# Shaping a minibinder against TsaE

The target is the tRNA threonylcarbamoyladenosine biosynthesis protein TsaE from a Xanthomonadales bacterium.

Target sequence: MTVAGHLPDENALELLAQRLHAAAGQSLAIALEGPLGAGKTSFARALLRSLGHAGPVRSPTYTLVEQYPLAQGQVWHLDLYRLGSPEEADWLGLHDFEPDQDWLLVEWPQRAADHLPGLDLRLVLDYADPGRDYQIEALSARGQRLLRSLAAS

Starting minibinder: QRREAERRATMKRLAREILEEDPNLTFAQLARRLIDRLAELGLPEYLEDPDAWFDAAREVYKESRQ

Computed backbone of the complex, before any changes:
Amino acid sequence: MTVAGHLPDENALELLAQRLHAAAGQSLAIALEGPLGAGKTSFARALLRSLGHAGPVRSPTYTLVEQYPLAQGQVWHLDLYRLGSPEEADWLGLHDFEPDQDWLLVEWPQRAADHLPGLDLRLVLDYADPGRDYQIEALSARGQRLLRSLAAS
Amino acid sequence: QRREAERRATMKRLAREILEEDPNLTFAQLARRLIDRLAELGLPEYLEDPDAWFDAAREVYKESRQ
């Protein structure tokens, strides 16, 4: 199942993040894909704001992972572009990841091969002029339920 | 060439010092502390080549896990 659309500006990206937060409730594991500058980190920031994170949002480009505590659970924001091998994913501390309480946002998930927790959605962002286009693919049964809910609203 | 080798050696030494202070750091924590340490020491040219300090941290971290 796939949902697609167009985001004319930054407000539209923020609204998409808010809709995904509302549909997911307490947790979500999502892959963020697209070319550099297509809005992957902007989406992550928007989702963090929707989840109530008020502090700075740091890029995980050179740390591979940034973590943000929530009232319940936490957000794991991964950028695996510079991961040297899939086995290095074991360095990220993901054994502490709790699928029912935590949020996982992964840029460049392919670099880890099979070393990531199960993913629910795949968000692909691409340049459009103006704005950007998006496509969301379900990767799990939970992801399919989420997308059916999102498409109905 | 020689300046690049000296910078890599300095970055690895700093990364090792950080891990000696706290051996249970994750890679993300090591990388963050190395970035902060280089900024505090006023070594901005080290931060201009992020791949160099990233690779130094990776090498040191990998050694520490063996």

Every structure and outcome here is a model's prediction, and none has been checked by experiment.

## The helices facing target residues 62 to 66

What happens when the binder takes R32->Q and F54->V together? R32, in helix 2, forms a salt bridge with the target's E66 while lying near the like charge of target R58. F54, in helix 4, rests against the target's Y62, L64 and R82. The calculation disfavors the pair and cannot place the binder reliably. Losing either the charge pair or the ring could be responsible, and the starting design remains the template.

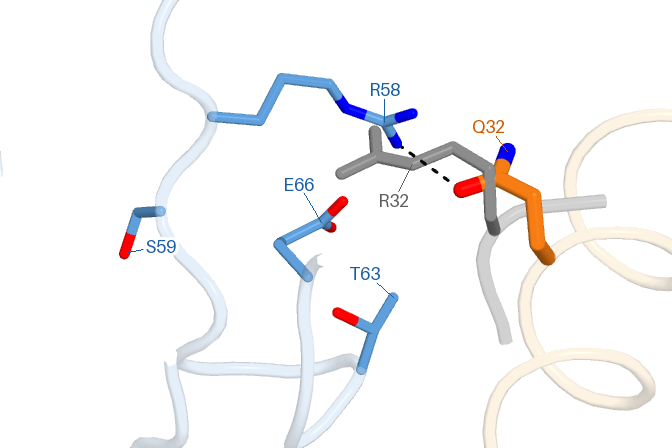
R32->Q near target R58, S59, T63 and E66, with the old side chain in gray, the new one in orange and target residues in blue. Dashes in these pictures mark polar contacts in a single prediction; the text counts only contacts that most of the models share.

How does W53->V fare, given that this helix 4 tryptophan lies against the target's Y62? The modelled interface deteriorates, and no dependable pose emerges. Valine is probably too short to cover the tyrosine as an aromatic ring can.

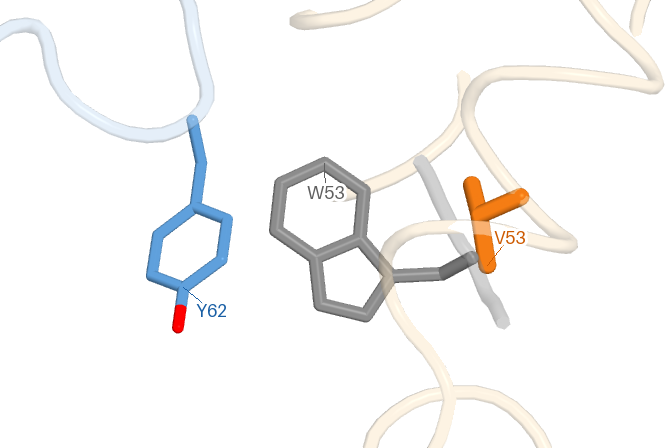
W53->V beside target Y62.

What about A28->V, at a helix 2 alanine that touches the target's T63? It is disfavored by the calculation, with the binder's placement left uncertain. A branched side chain may need more room than this spot offers.

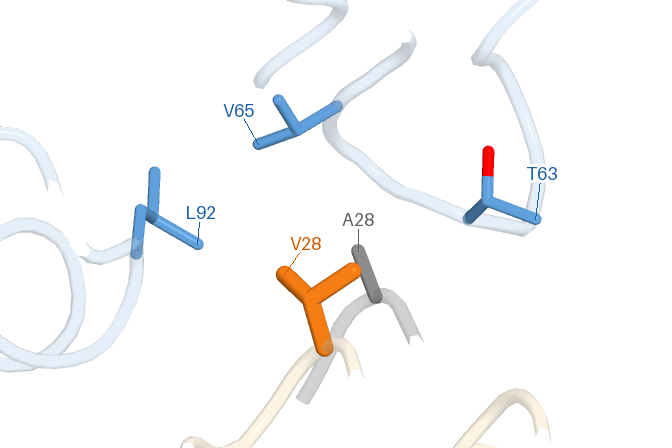
A28->V with target T63, V65 and L92.

What do F27->V and R32->P do in helix 2? F27 nestles against the target's L64 and W91, and R32 pairs with target E66. The modelled interface deteriorates sharply, leaving no trustworthy arrangement. Valine offers less hydrophobic surface, while proline removes the charge and tends to break helices, so either could do the damage.

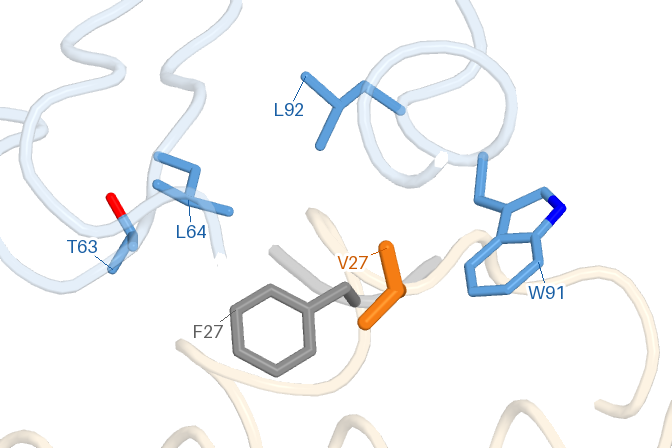
F27->V with target T63, L64, W91 and L92.

How does the binder respond to A28->S with V60->A? A28 touches the target's T63, whereas V60, in helix 4, has no lasting target contact. The calculation strongly favors this pair, which becomes the template. S28 hydrogen-bonds to the target backbone at T63 and V65. Nearby, binder T26 now meets target L92, and binder F27 forms a backbone-to-backbone hydrogen bond with target W91.

A small hydroxyl seems well suited to approaching exposed backbone. A60 still makes no steady contact, but its share of the gain cannot be separated from serine's.

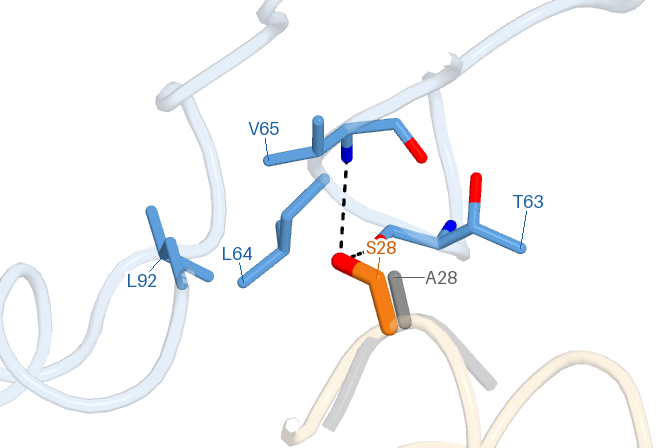
A28->S with target T63, L64, V65 and L92.

## Around the target's W91 and Y62

What follows from F27->H and R58->F in the binder? F27 has its ring against target L64 and W91 and its backbone bonded to W91. Binder R58, in helix 4, leans on W91 and forms a salt bridge with target E88. The pair is heavily disfavored, and the model loses track of how the proteins fit. Histidine makes a greasy contact more polar, and phenylalanine cannot pair with glutamate, so both are plausible culprits.

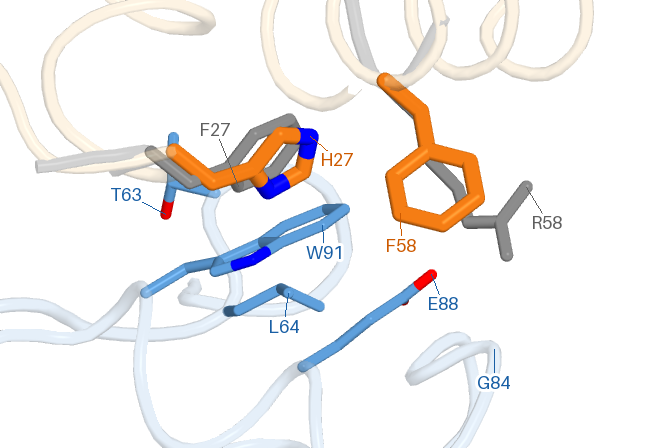
F27->H and R58->F, laid onto the earlier design's pose, with target L64, E88 and W91.

What does W53->Y make of the binder's contact with target Y62? The modelled interface improves, and Y53 joins the template. The new ring only grazes Y62, so the contacts do not explain the gain. Set beside the valine result, it suggests that an aromatic residue suits this position but need not be as large as tryptophan.

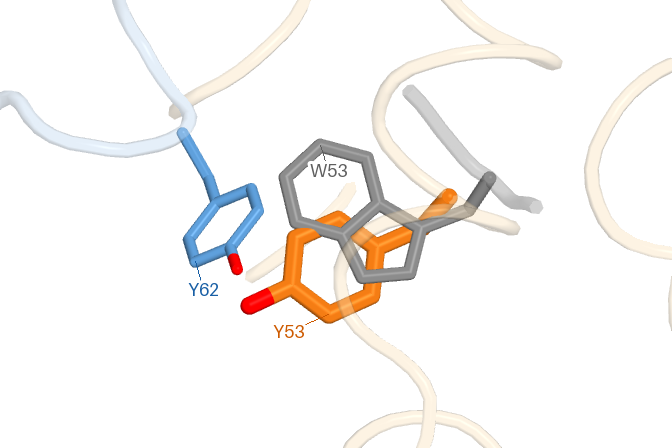
W53->Y beside target Y62.

Does L30->A matter, at a helix 2 position without a steady target contact? The calculation rates it about level with the template, which keeps L30. A30 also stays clear of the target. Binder Y53 settles more fully against target Y62, though with no overall benefit.

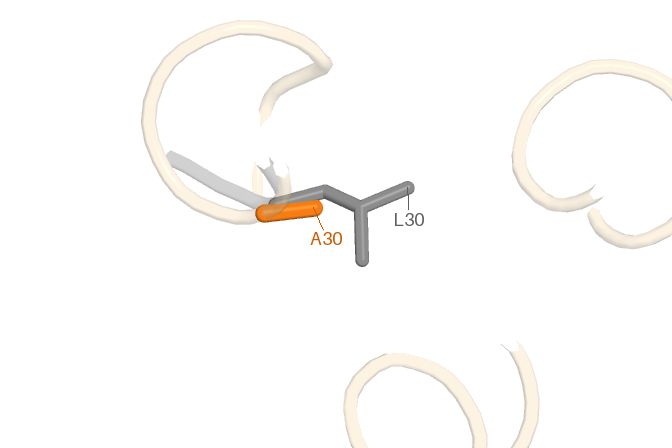
L30->A, with no target residue close enough to be drawn.

How do T26->N and R58->K work out in the binder? T26, in the loop before helix 2, touches target L92, while binder R58 pairs with target E88 and rests on W91. The combination is favored by the calculation, and both substitutions enter the template. N26 still touches L92, and K58 keeps the salt bridge and the W91 contact. With the same partners as before, neither the cause of the gain nor the substitution behind it is evident.

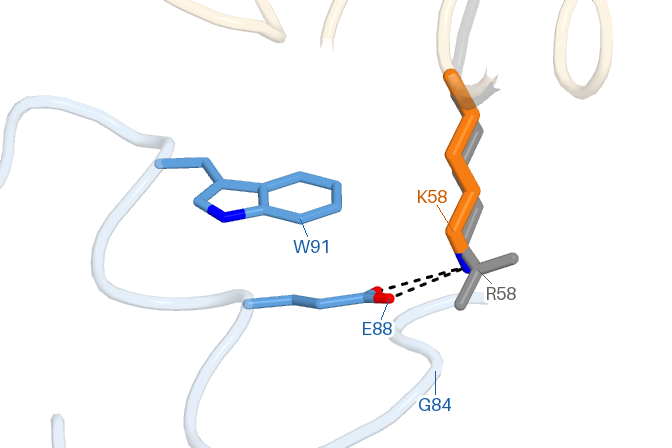
Binder R58->K with target G84, E88 and W91.

What if S28->W is combined with K58->R? Binder S28 hydrogen-bonds to the backbone of target T63 and V65 and nestles against V65, and K58 engages target E88 and W91. The modelled interface deteriorates severely, with no reliable pose. Since earlier templates accommodate arginine at 58, suspicion falls on the tryptophan, which discards the hydroxyl and adds bulk where even valine is disfavored.

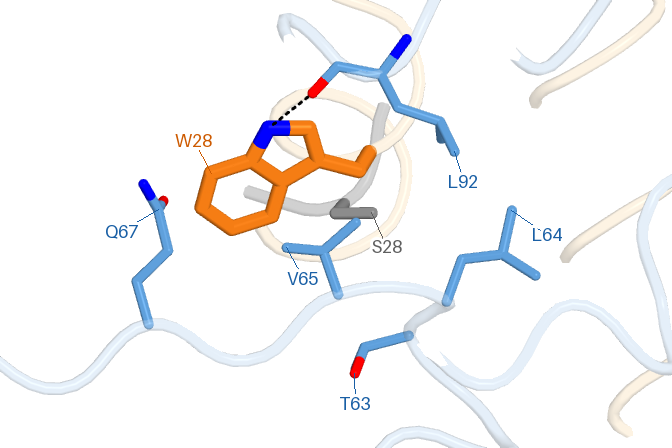
S28->W with target T63, L64, V65, Q67 and L92.

## Helix 4 and the target's Y62, L64 and R82

What is the effect of N26->E with F54->Q? Binder N26 touches target L92, and F54 spans target Y62, L64 and R82. The calculation comes down strongly against the pair. E26 leaves L92 and only brushes target W91, G93 and H95. Q54 stays against Y62 and R82 and hydrogen-bonds to the Y62 backbone, but loses L64. Binder K58 also bonds to the backbone of target R82. These new hydrogen bonds apparently cannot make up for the lost contact with the leucines.

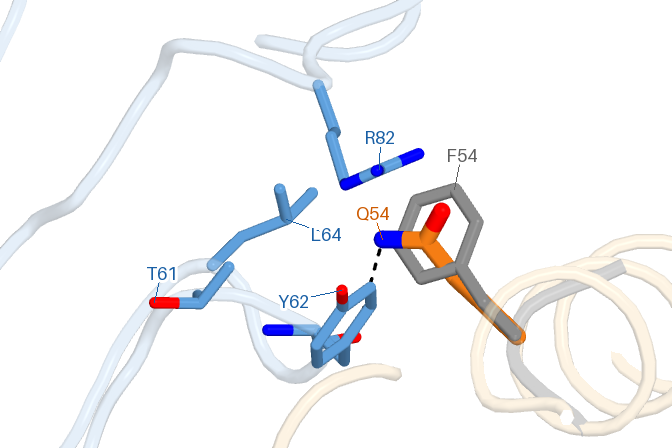
F54->Q with target T61, Y62, L64 and R82.

How do F54->W and Y61->I play out along helix 4? F54 lies among target Y62, L64 and R82, and Y61 rests against target W91. This variant is strongly disfavored, and its position on the target is unresolved. Tryptophan may be too large for the phenylalanine's place, or isoleucine may be a poor stand-in for a ring beside W91.

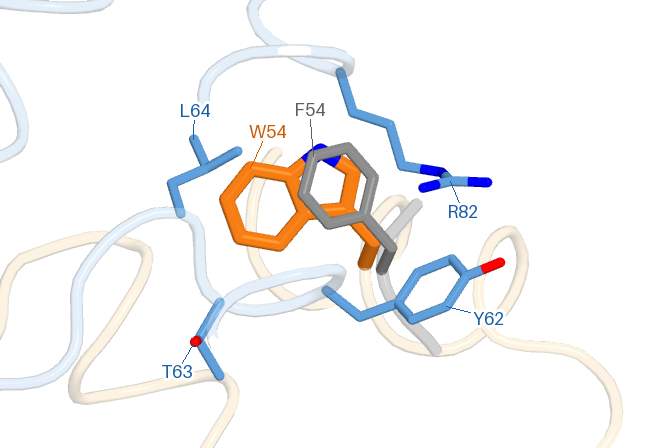
F54->W, laid onto the earlier design's pose, with target Y62, T63, L64 and R82.

What comes of F54->L with K62->I? The binder's F54 again starts against target Y62, L64 and R82, and its K62 lies along target W91. The modelled interface deteriorates markedly. I62 keeps the W91 contact, but L54 reaches only R82. Elsewhere, binder I35, P50 and K58 gain packing against target Y62, R82 and E88, respectively. The lost contacts at 54 are the likelier problem, suggesting that hydrophobicity without the right shape is not enough.

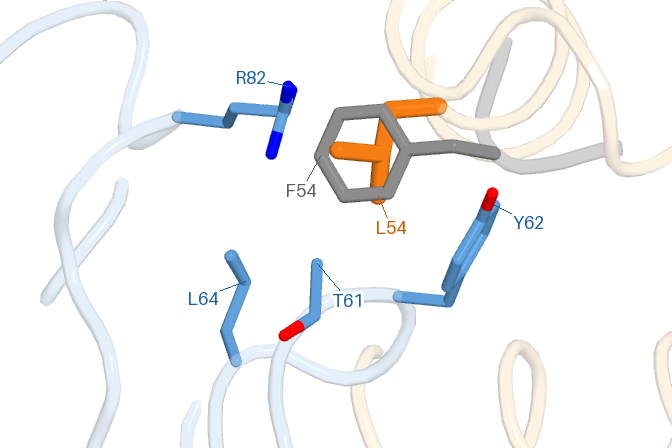
F54->L with target T61, Y62, L64 and R82.

Does A52->I make a difference, when this helix 4 alanine has no regular contact with the target? The calculation disfavors it. I52 makes no such contact either, so the interface offers no explanation. Isoleucine's weaker preference for helices could play a part.

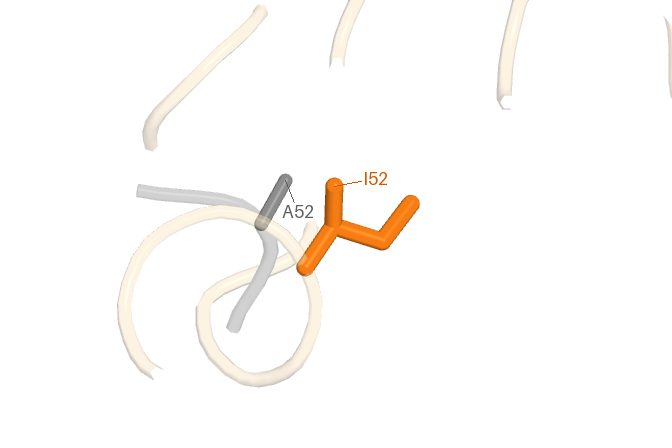
A52->I, with no target residue close enough to be drawn.

What happens with A31->G and Y53->E? In the current template, binder A31 sits against target T63 and Y53 against target Y62. A large deterioration of the modelled interface follows. G31 hardly reaches T63, E53 has no steady partner, and binder F54 loses target L64 and R82. Binder K58 gains a hydrogen bond to the R82 backbone and packing against target E88. Removing both a methyl group and a ring probably loosens the fit around Y62 and T63, and glycine may also weaken helix 2.

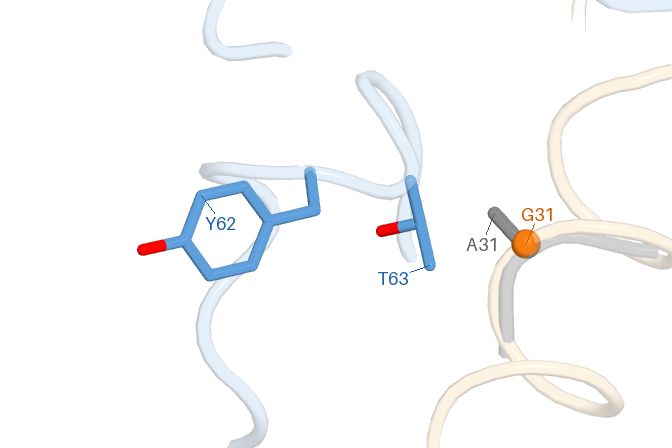
A31->G with target Y62 and T63.

How does helix 4 take D51->E and Y61->V? D51 forms a salt bridge with target R82, and Y61 lies on target W91. The pair is heavily disfavored by the calculation, which finds no convincing pose. Glutamate keeps the charge but may hold it at an awkward distance. Alternatively, valine may leave W91 poorly covered, as isoleucine might at the same position.

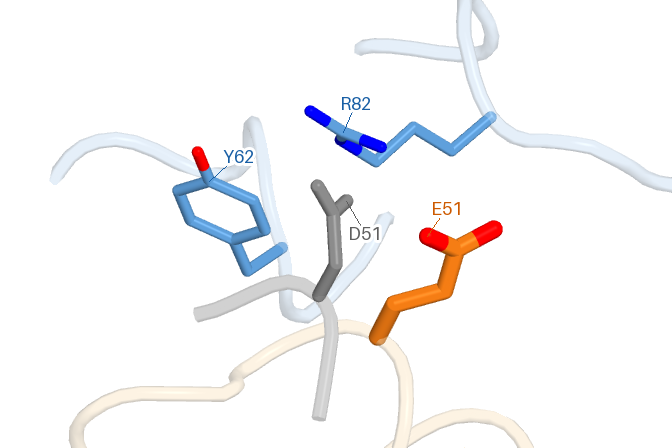
D51->E with target Y62 and R82.

## Helix 2 and the target's T63

What do N26->S and A31->L bring? The binder's N26 touches target L92, and its A31 touches target T63. The modelled interface deteriorates greatly. Both new residues keep those partners, so the contacts alone do not account for it. Leucine might hold helix 2 too far from the target, although serine could also contribute.

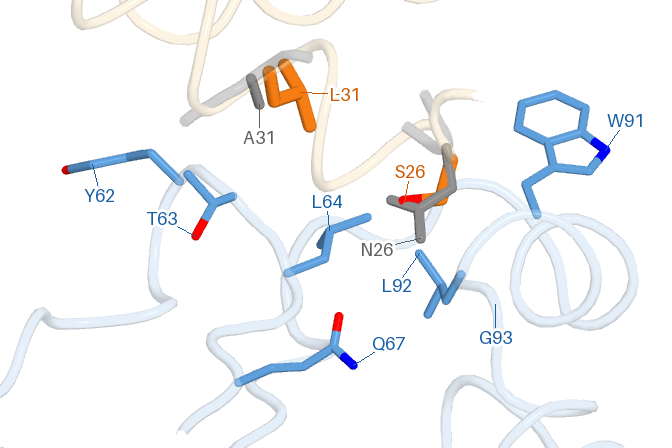
N26->S and A31->L with target Y62, T63, L64, W91 and L92.

And if A31->L comes with Q29->D? Binder A31 rests on target T63, while Q29, also in helix 2, only skims target Q67. Here too the calculation strongly disfavors the variant. D29 has no lasting contact, and L31 touches target T63 and L64. Binder R32 gains a hydrogen bond to the backbone of target V65, and binder I35 meets target Y62. Added contacts need not mean a better fit. Leucine is common to this round and the previous one, which points to excess bulk at 31 without proving it.

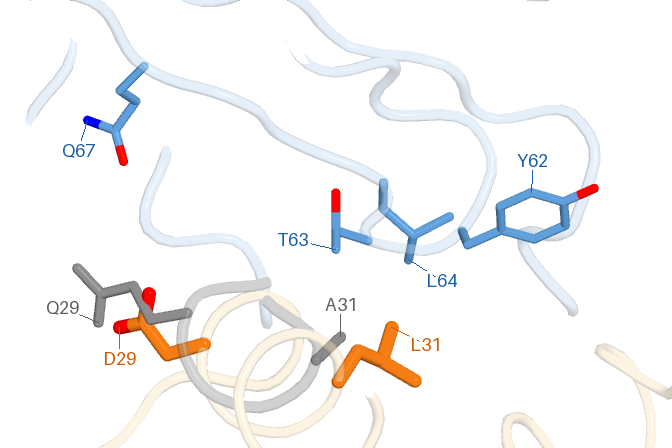
A31->L and Q29->D with target Y62, T63, L64 and Q67.

What does A39->E do, farther along helix 2 where alanine has no steady target contact? The modelled interface is essentially unchanged, and the template keeps A39. Glutamate finds no partner on the target, which probably explains why the extra charge matters so little.

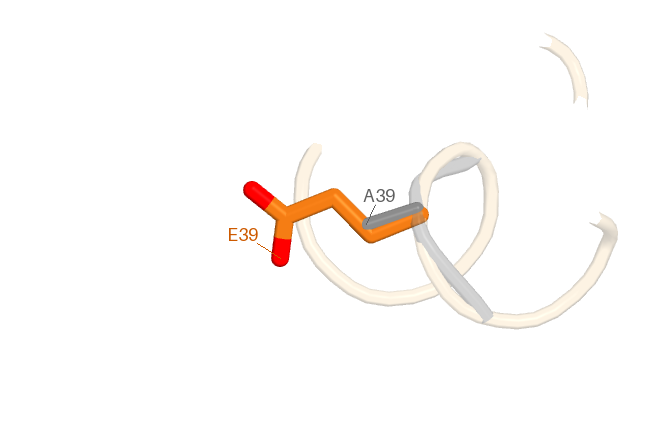
A39->E, with no target residue close enough to be drawn.

## What TsaE wants from a binder

The best design carries T26->N, A28->S, W53->Y, R58->K and V60->A. The calculation strongly favors it over the start and is confident in its interface.

Final minibinder: QRREAERRATMKRLAREILEEDPNLNFSQLARRLIDRLAELGLPEYLEDPDAYFDAAKEAYKESRQ

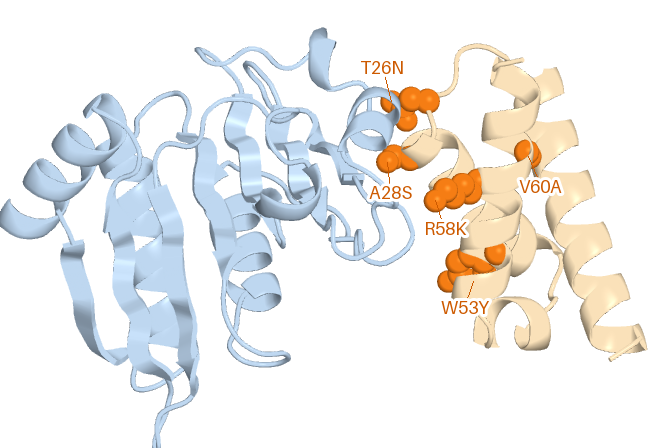
The final complex, with the target in pale blue, the binder in pale orange and side chains that differ from the start as orange spheres.

The predictions favor aromatic binder residues over the target's Y62, L64 and W91. F54 spans Y62, L64 and R82, F27 joins L64 to W91, and Y61 covers more of W91 alongside binder K62 and R65. Every variant replacing F27, F54 or Y61 is disfavored, though each carries a second substitution. At binder position 53, single substitutions put tyrosine ahead of tryptophan, and tryptophan ahead of valine.

Near the target's T63, the predictions favor small side chains: serine at binder position 28 to hydrogen-bond with the backbone, and alanine at 31. Binder N26 sits next to target L92. The preferred design also keeps complementary charges, pairing binder R32, D51 and K58 with target E66, R82 and E88, respectively.

The predictions argue against bulk at binder positions 28 and 31, glycine or proline in helix 2, and trading ring packing for polar contacts, although much of that evidence comes from paired substitutions. Away from the target, L30->A and A39->E are about neutral, but A52->I is disfavored, so even positions without a contact deserve care.